The target was a YdhG-like domain-containing protein from Lactococcus: MKEKRGAGMYISAEEIEDYIAQSPDPQLLRQVTQLVGTVFPEEDLRYFDNGRTFSALAVGSNPHPSPGYEEAGMLNISAQKNYVALYFYGSNVALQERFPKLAIGRGCLRIKNQKFFVKYAEDIRESLKMLSDDKPHDMRD

The starting design was a 64-residue minibinder: MEELPGETEEERRERVFRLIKEFVYSTADPELSEEELLETADALFMLWAMWGYTLEEVKRLYLQ

This is the structural model for those sequences.
């Protein structure tokens, strides 16, 4: 039986610029991607597509890949219908306390629009710096 | 618990999503809309799917 899903979105693109251009808010996606680029080397950024259900701008290596996601990143910037999602691997950051309107647990931030981006940009950048340490699974304790 | 005999990869993904959705509905802020609950479940499912977290690890990421 097929479960009802949220308002997610899948963009089939040829590369980074095409992905951005097809997104619901290309200017926001570009700004978020530029912020990520202030923390991670630009050569780490790539377009990732699992071929059927998910695509993103991927950053870094996937330390614990599942089938079909071997080329996803430790950080993935995904355009969704209503927001830009940042999917974080292994975050220690208390995202819910820092980002009560943006966070889903310790692994996802949702950036709904330019106003939210401007308000939280420096806090997001700080959280990204913690991820640049490339620490796998911080699930202890 | 992650795999069941005879289950296709698509069936496993649907079962895992259902389990995540049940967890979210039982633990999330009751003031969240249906759309927000489903978006929450989608995000947690992506953490499971993308990085190979176990379901228990996904639950911990949400609760902490």
């Amino acid at each position: 039986m097929k479960e009802k899903r949220g308002a997610g979105m899948y963009i089939s693109a040829e590369e980074i610029e095409d992905y951005i251009a097809q997104s619901p808010d290309p200017q926001l996606l570009r700004q978020v991607t530029q912020l990520v680029g202030t923390v991670f080397p630009e050569e780490d950024l790539r377009y990732f597509d699992n071929g059927r259900t998910f695509s993103a701008l991927a950053v870094g290596s996937n330390p614990h890949p599942s089938p079909g996601y071997e080329e996803a990143g430790m950080l993935n910037i995904s355009a969704q219908k209503n927001y830009v999602a940042l999917y974080f691997y292994g975050s220690n950051v208390a995202l819910q306390e820092r980002f009560p309107k943006l966070a889903i647990g310790r692994g996802c931030l949702r950036i709904k629009n330019q106003k939210f981006f401007v308000k939280y940009a420096e806090d997001i950048r700080e959280s990204l710096k913690m991820l640049s340490d490339d620490k796998p699974h911080d699930m202890r304790d | 618990m992650e795999e069941l005999p005879g289950e296709t990869e698509e069936e496993r993904r649907e079962r895992v999503f259902r389990l995540i959705k049940e967890f979210v509905y039982s633990t999330a802020d009751p003031e969240l809309s249906e759309e927000e609950l489903l978006e929450t479940a989608d995000a947690l499912f992506m953490l499971w799917a993308m990085w190979g977290y176990t379901l228990e690890e996904v639950k911990r990421l949400y609760l902490q």

The site centred on target strands carrying Tyr83, Tyr87, Cys108 and Arg110, flanked by loops and the target's N-terminal segment. The binder laid the second of its three helices across these strands, while helix 1 met the N-terminal segment and target Arg52. All structures and binding outcomes here were predicted by computation, and none was measured. Each design was made from the best so far, called the baseline.

## Design 1: position 39

Glu39 to Ala, in helix 2, left expected binding about the same, and the edit was not kept. Alanine still touched target Tyr83 and also met Arg110, suggesting that the glutamate's charge added little at this stage.

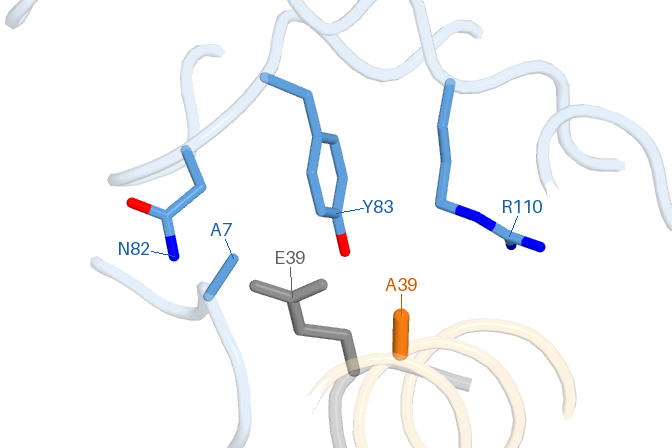
Glu39 to Ala near target Tyr83 and Arg110, with the old side chain gray, the new one orange and target residues blue. In every panel, a dashed line is a polar contact in that particular model; the text follows the consensus of the predictions, so the two can differ.

## Design 2: position 38

With Leu38 to Gln, the design was expected to bind about as well, so the baseline stood. The helix 2 leucine had rested against target Lys4, Arg5 and Gly6, whereas glutamine found no lasting partner. Binder Glu14 also lost its salt bridge to target Arg5, so these contacts seemed dispensable.

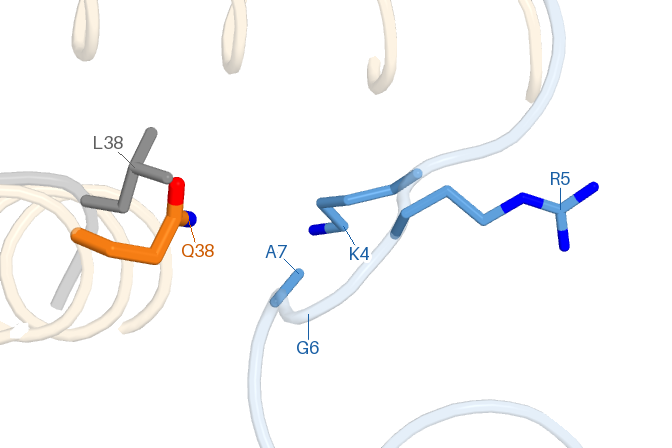
Leu38 to Gln beside target Lys4, Arg5 and Gly6.

## Design 3: positions 49 and 51

Ala49 to Val and Trp51 to Phe, late in helix 2, were expected to make a stronger binder, which became the baseline. Valine kept alanine's contacts with target Ser66 and Tyr69. Phenylalanine stayed against target Tyr87, Phe88 and Tyr89 and added Asn62 and Met74. The smaller ring may have fitted this aromatic patch better, though neither edit was tested alone.

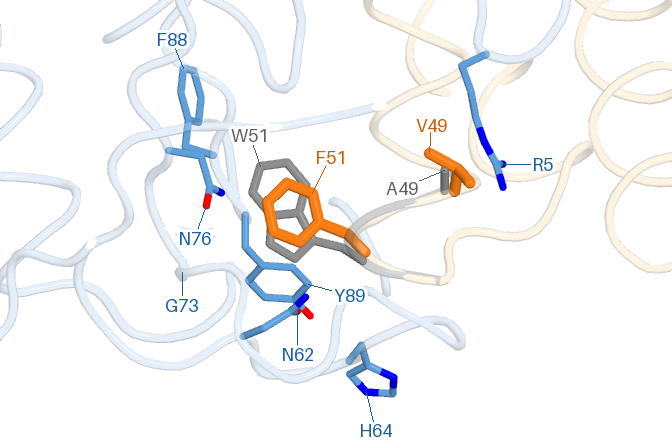
Trp51 to Phe and Ala49 to Val, with target Asn62, Phe88 and Tyr89.

## Design 4: position 43

Ala43 to Asp gave a stronger predicted binder and was carried forward. From the middle of helix 2, alanine had touched only target Cys108. Aspartate added hydrogen bonds to target Tyr83 and Tyr87 and a salt bridge to Arg110. Two hydroxyls and a positive charge probably made this a natural home for a short carboxylate.

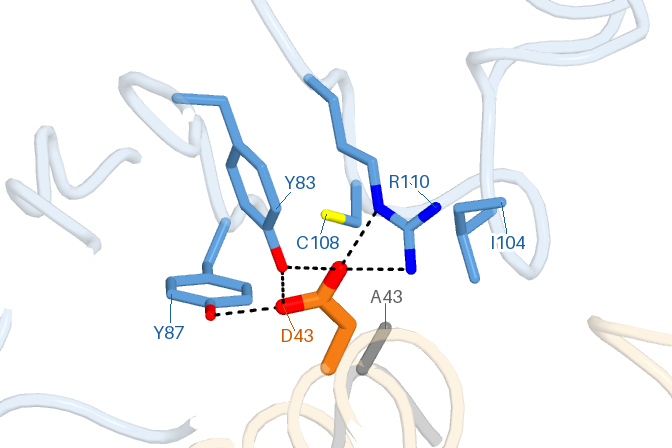
Ala43 to Asp among target Tyr83, Tyr87, Cys108 and Arg110.

## Design 5: position 47

After Leu47 to Asn, the design was expected to be a weaker binder and was dropped. The helix 2 leucine had lain against target Tyr87 and Gly107. Asparagine instead hydrogen-bonded to the backbone of target Arg106, apparently too little return for the lost nonpolar contact.

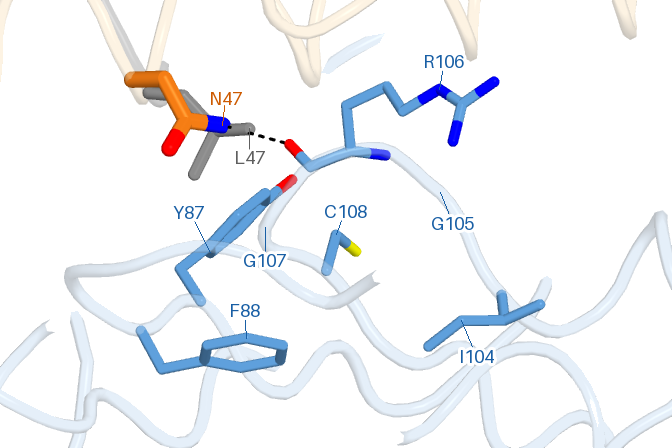
Leu47 to Asn near target Tyr87, Arg106 and Gly107.

## Design 6: positions 13, 43 and 49

Arg13 to Trp, Asp43 to Tyr and Val49 to Gln weakened expected binding and were not kept. Tryptophan in helix 1 met target Arg52 and Thr53, and glutamine hydrogen-bonded to target Tyr69. Tyrosine, however, gave up aspartate's bonds to target Tyr83, Tyr87 and Arg110, and the binder shifted. That lost network was a plausible cause.

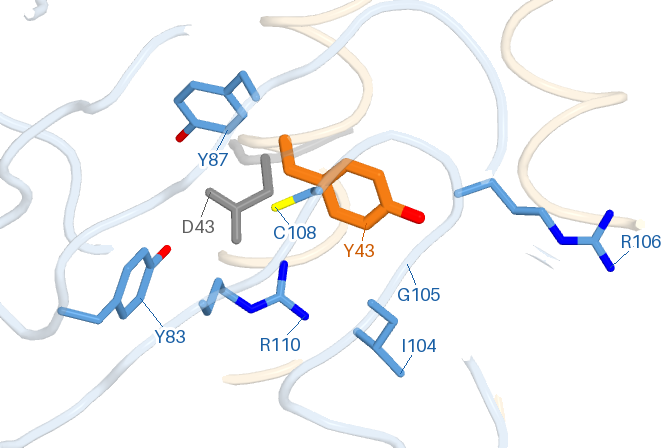
Asp43 to Tyr, with target Tyr83, Tyr87, Gly105 and Arg110.

## Design 7: positions 36, 46 and 47

A weaker binder was expected from Glu36 to Gln, Met46 to Trp and Leu47 to Gln, all in helix 2, so the baseline held. Position 36 only grazed the target in either form. Tryptophan traded target Tyr69 for Thr53, and binder Gln47 lost leucine's contact with target Tyr87. This echoed design 5, though tryptophan's bulk may also have mattered.

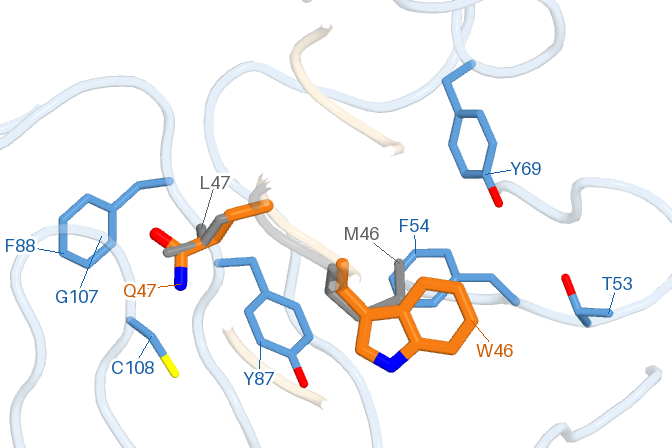
Met46 to Trp and Leu47 to Gln near target Phe54, Tyr87 and Gly107.

## Design 8: positions 39 and 51

Glu39 to Ile with Phe51 to Trp was expected to be a far weaker binder and was discarded. Isoleucine lost glutamate's hydrogen bond to target Asn82 and its contacts with Ala7 and Tyr83. Tryptophan kept the aromatic patch and hydrogen-bonded to target Asn62, but the binder moved, and its Asp42 let go of the target's Gly8 backbone. Either edit could have driven the move.

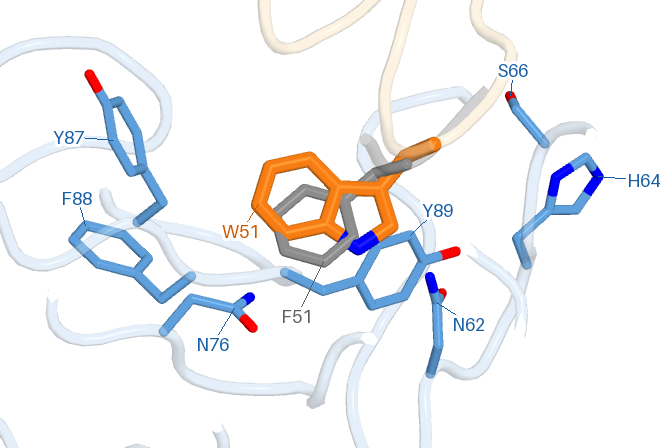
Phe51 to Trp beside target Asn62, Tyr87, Phe88 and Tyr89.

## Design 9: positions 46, 50 and 61

Met46 to His, Met50 to Leu and Leu61 to Met yielded a stronger expected binder and a new baseline. Histidine stayed against target Phe54 and Tyr87 while hydrogen-bonding to Tyr87 and the Ala7 backbone. Binder Phe17 and Phe45 also closed onto that alanine.

Leucine kept most of methionine's contacts, and Met61 in helix 3 met target Arg106 instead of Ser91 and Met139. A ring able both to pack and to hydrogen-bond offered a plausible explanation, but the credit belonged to all three edits together.

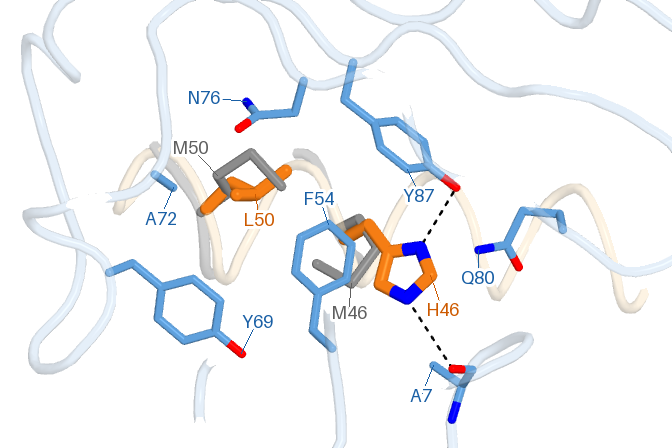
Met50 to Leu and Met46 to His among target Ala7, Phe54, Tyr69 and Tyr87.

## Design 10: positions 1, 13 and 40

Expected binding was about unchanged by Met1 to Asn, Arg13 to Glu and Thr40 to Asp, and none was kept. The binder's first residue had no stable contact either way. Its Glu13 paired with target Arg52 as its Glu10 lost that salt bridge, perhaps an even exchange. Asp40, in helix 2, paired with target Arg110 without evident benefit.

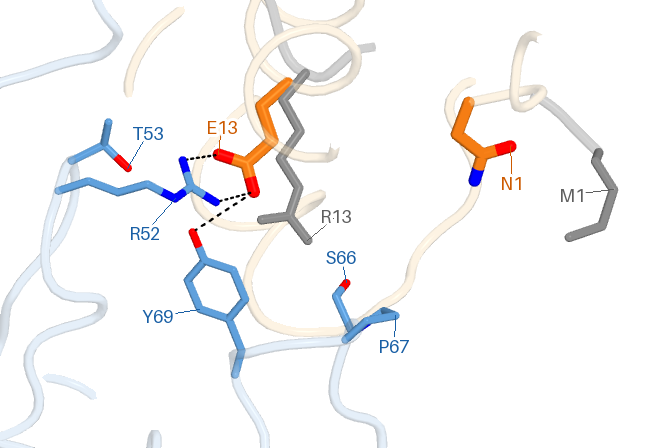
Arg13 to Glu and Met1 to Asn, with target Arg52 and Pro67.

## Design 11: positions 43, 50 and 52

The design combining Asp43 to Tyr, Leu50 to Ile and Gly52 to His was expected to be a weaker binder and was set aside. Tyrosine made broad contact, including hydrogen bonds to the backbones of target Leu86 and Leu109, but again forfeited aspartate's polar network. Isoleucine lost target Asn76, while histidine, in the loop after helix 2, lay along target His64, Pro65 and Ser66. Added contact apparently did not offset the losses.

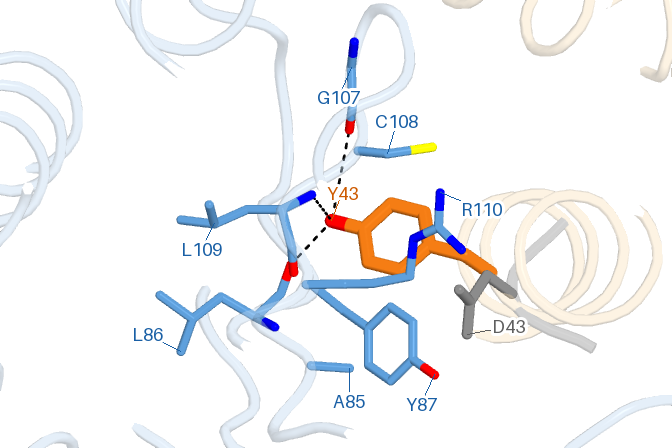
Asp43 to Tyr near target Leu86, Tyr87, Leu109 and Arg110.

## Design 12: positions 9, 26 and 40

Glu9 to Gln, Ser26 to Glu and Thr40 to Asp made little difference to predicted binding, leaving the baseline in place. The two helix 1 positions had little or no target contact. Binder Asp40 again formed a salt bridge to target Arg110, with no net gain.

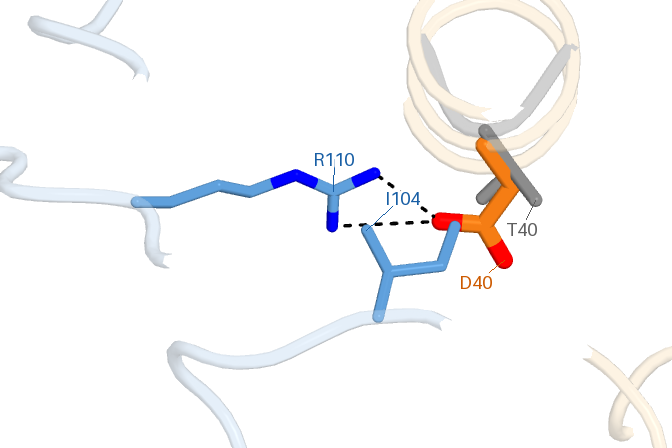
Thr40 to Asp beside target Ile104 and Arg110.

## Design 13: positions 39 and 51

From Glu39 to Asp and Phe51 to Pro came a far weaker expected binder, which was not pursued. Aspartate left target Asn82 and Tyr83 for the Ala7 backbone. Proline held target Phe88 and Tyr89 but lost Asn62, His64, Met74 and Tyr87. Lacking a backbone amide hydrogen, it may also have disturbed the end of helix 2.

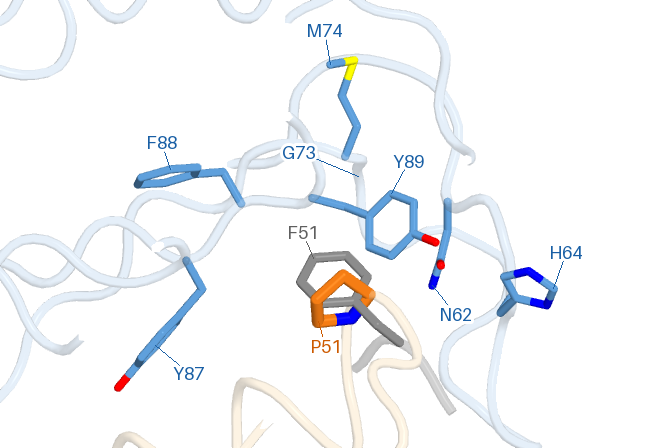
Phe51 to Pro among target Asn62, Met74, Phe88 and Tyr89.

## Design 14: positions 40 and 56

With Thr40 to Asp and Glu56 to Arg, the design was expected to be a comparable binder, and the baseline remained. Position 56, in helix 3, had no regular partner before or after. The salt bridge from binder Asp40 to target Arg110 returned, perhaps adding little because binder Asp43 already engaged that charge.

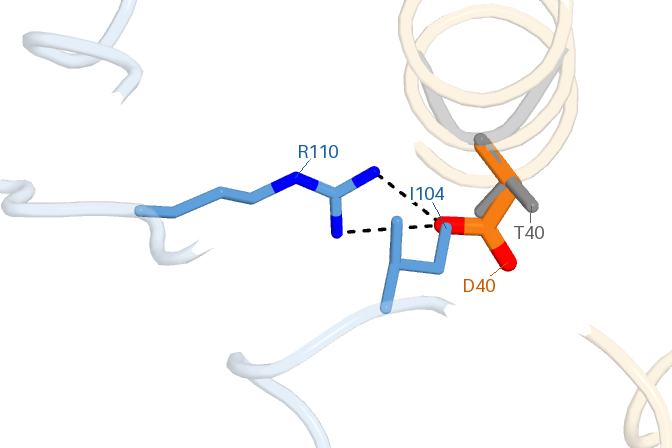
Thr40 to Asp, shown with target Ile104 and Arg110.

## Design 15: positions 38, 40 and 46

Leu38 to Glu, Thr40 to Asp and His46 to Pro were expected to make a much weaker binder and were dropped. Position 38 had little contact to lose, and binder Asp40 paired with target Arg110 as before. Proline lost histidine's hydrogen bonds and its contact with target Phe54, while binder Asp43 and Leu47 no longer lay against target Tyr87. Distortion of the helix by proline was the likeliest cause.

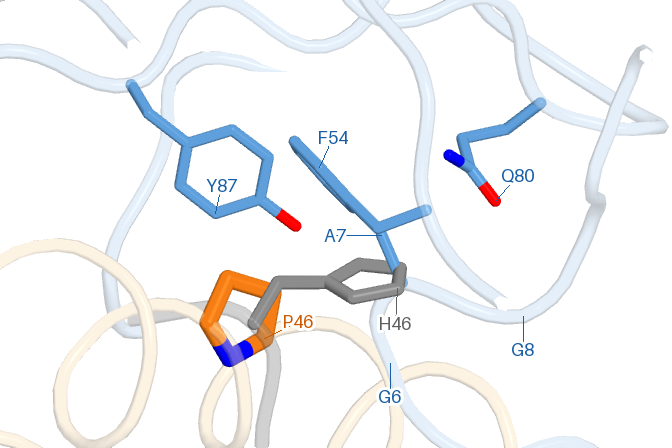
His46 to Pro near target Ala7, Phe54 and Tyr87.

## Design 16: positions 17 and 50

Phe17 to Met and Leu50 to Met gave a weaker predicted binder, so neither was retained. Binder Met50 kept leucine's contacts and added target Ala72. In helix 1, Met17 only brushed target Gly6, where phenylalanine had covered Gly6 and Ala7. Binder Phe45 and His46 also lost their links to that alanine, suggesting a looser hold on the N-terminal segment.

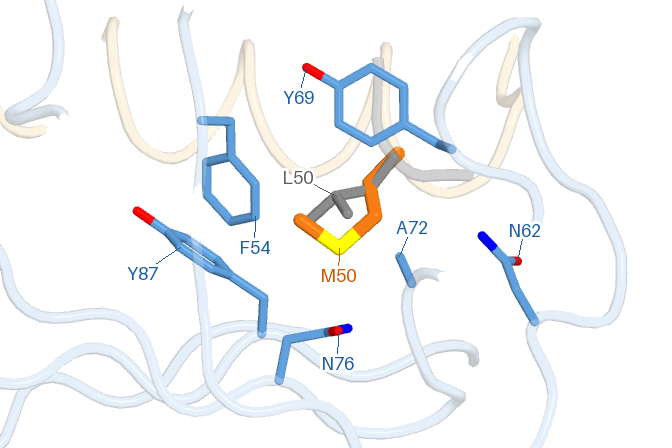
Leu50 to Met among target Phe54, Tyr69, Ala72 and Tyr87.

## Design 17: positions 43, 46 and 49

After Asp43 to Glu, His46 to Met and Val49 to Ala, the design was expected to be a far weaker binder and was rejected. Glutamate kept the salt bridge to target Arg110 but lost the hydrogen bonds to Tyr83 and Tyr87. Methionine lacked histidine's hydrogen bonds, alanine kept valine's partners, and the binder shifted. Charge alone seemed insufficient at position 43, although that edit was not isolated.

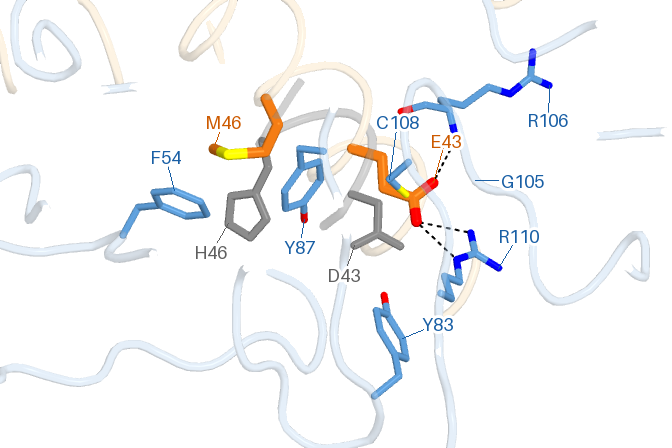
Asp43 to Glu and His46 to Met, with target Phe54, Tyr83, Tyr87 and Arg110.

## What the target wants

Design 9 was the best overall and was expected to be a far stronger binder than the start. It carried Ala43 to Asp, Met46 to His, Ala49 to Val, Met50 to Leu, Trp51 to Phe and Leu61 to Met.

Its sequence was: MEELPGETEEERRERVFRLIKEFVYSTADPELSEEELLETADDLFHLWVLFGYTLEEVKRMYLQ

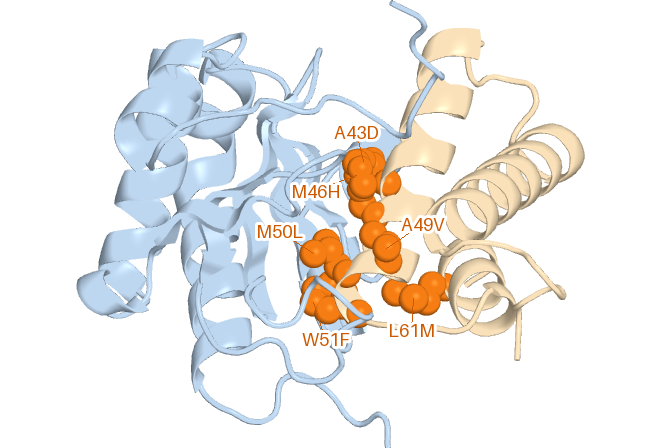
The final complex, with the target pale blue, the binder pale orange and side chains that differ from the start as orange spheres.

The predictions favored an interface carried by helix 2 around target Tyr87. Single edits supported Asp43, which joined target Tyr83, Tyr87 and Arg110, and the nonpolar Leu47. Combined edits pointed less directly to a hydrogen-bonding histidine at binder position 46, aliphatic side chains at 49 and 50, and phenylalanines at 51 and 17, facing the target's aromatic patch and Ala7 respectively.

The predictions disfavored designs with longer side chains at 43, polar amides at 47, tryptophan at 46 or 51, or proline in helix 2. An extra salt bridge from position 40 and edits at the margins brought no expected gain.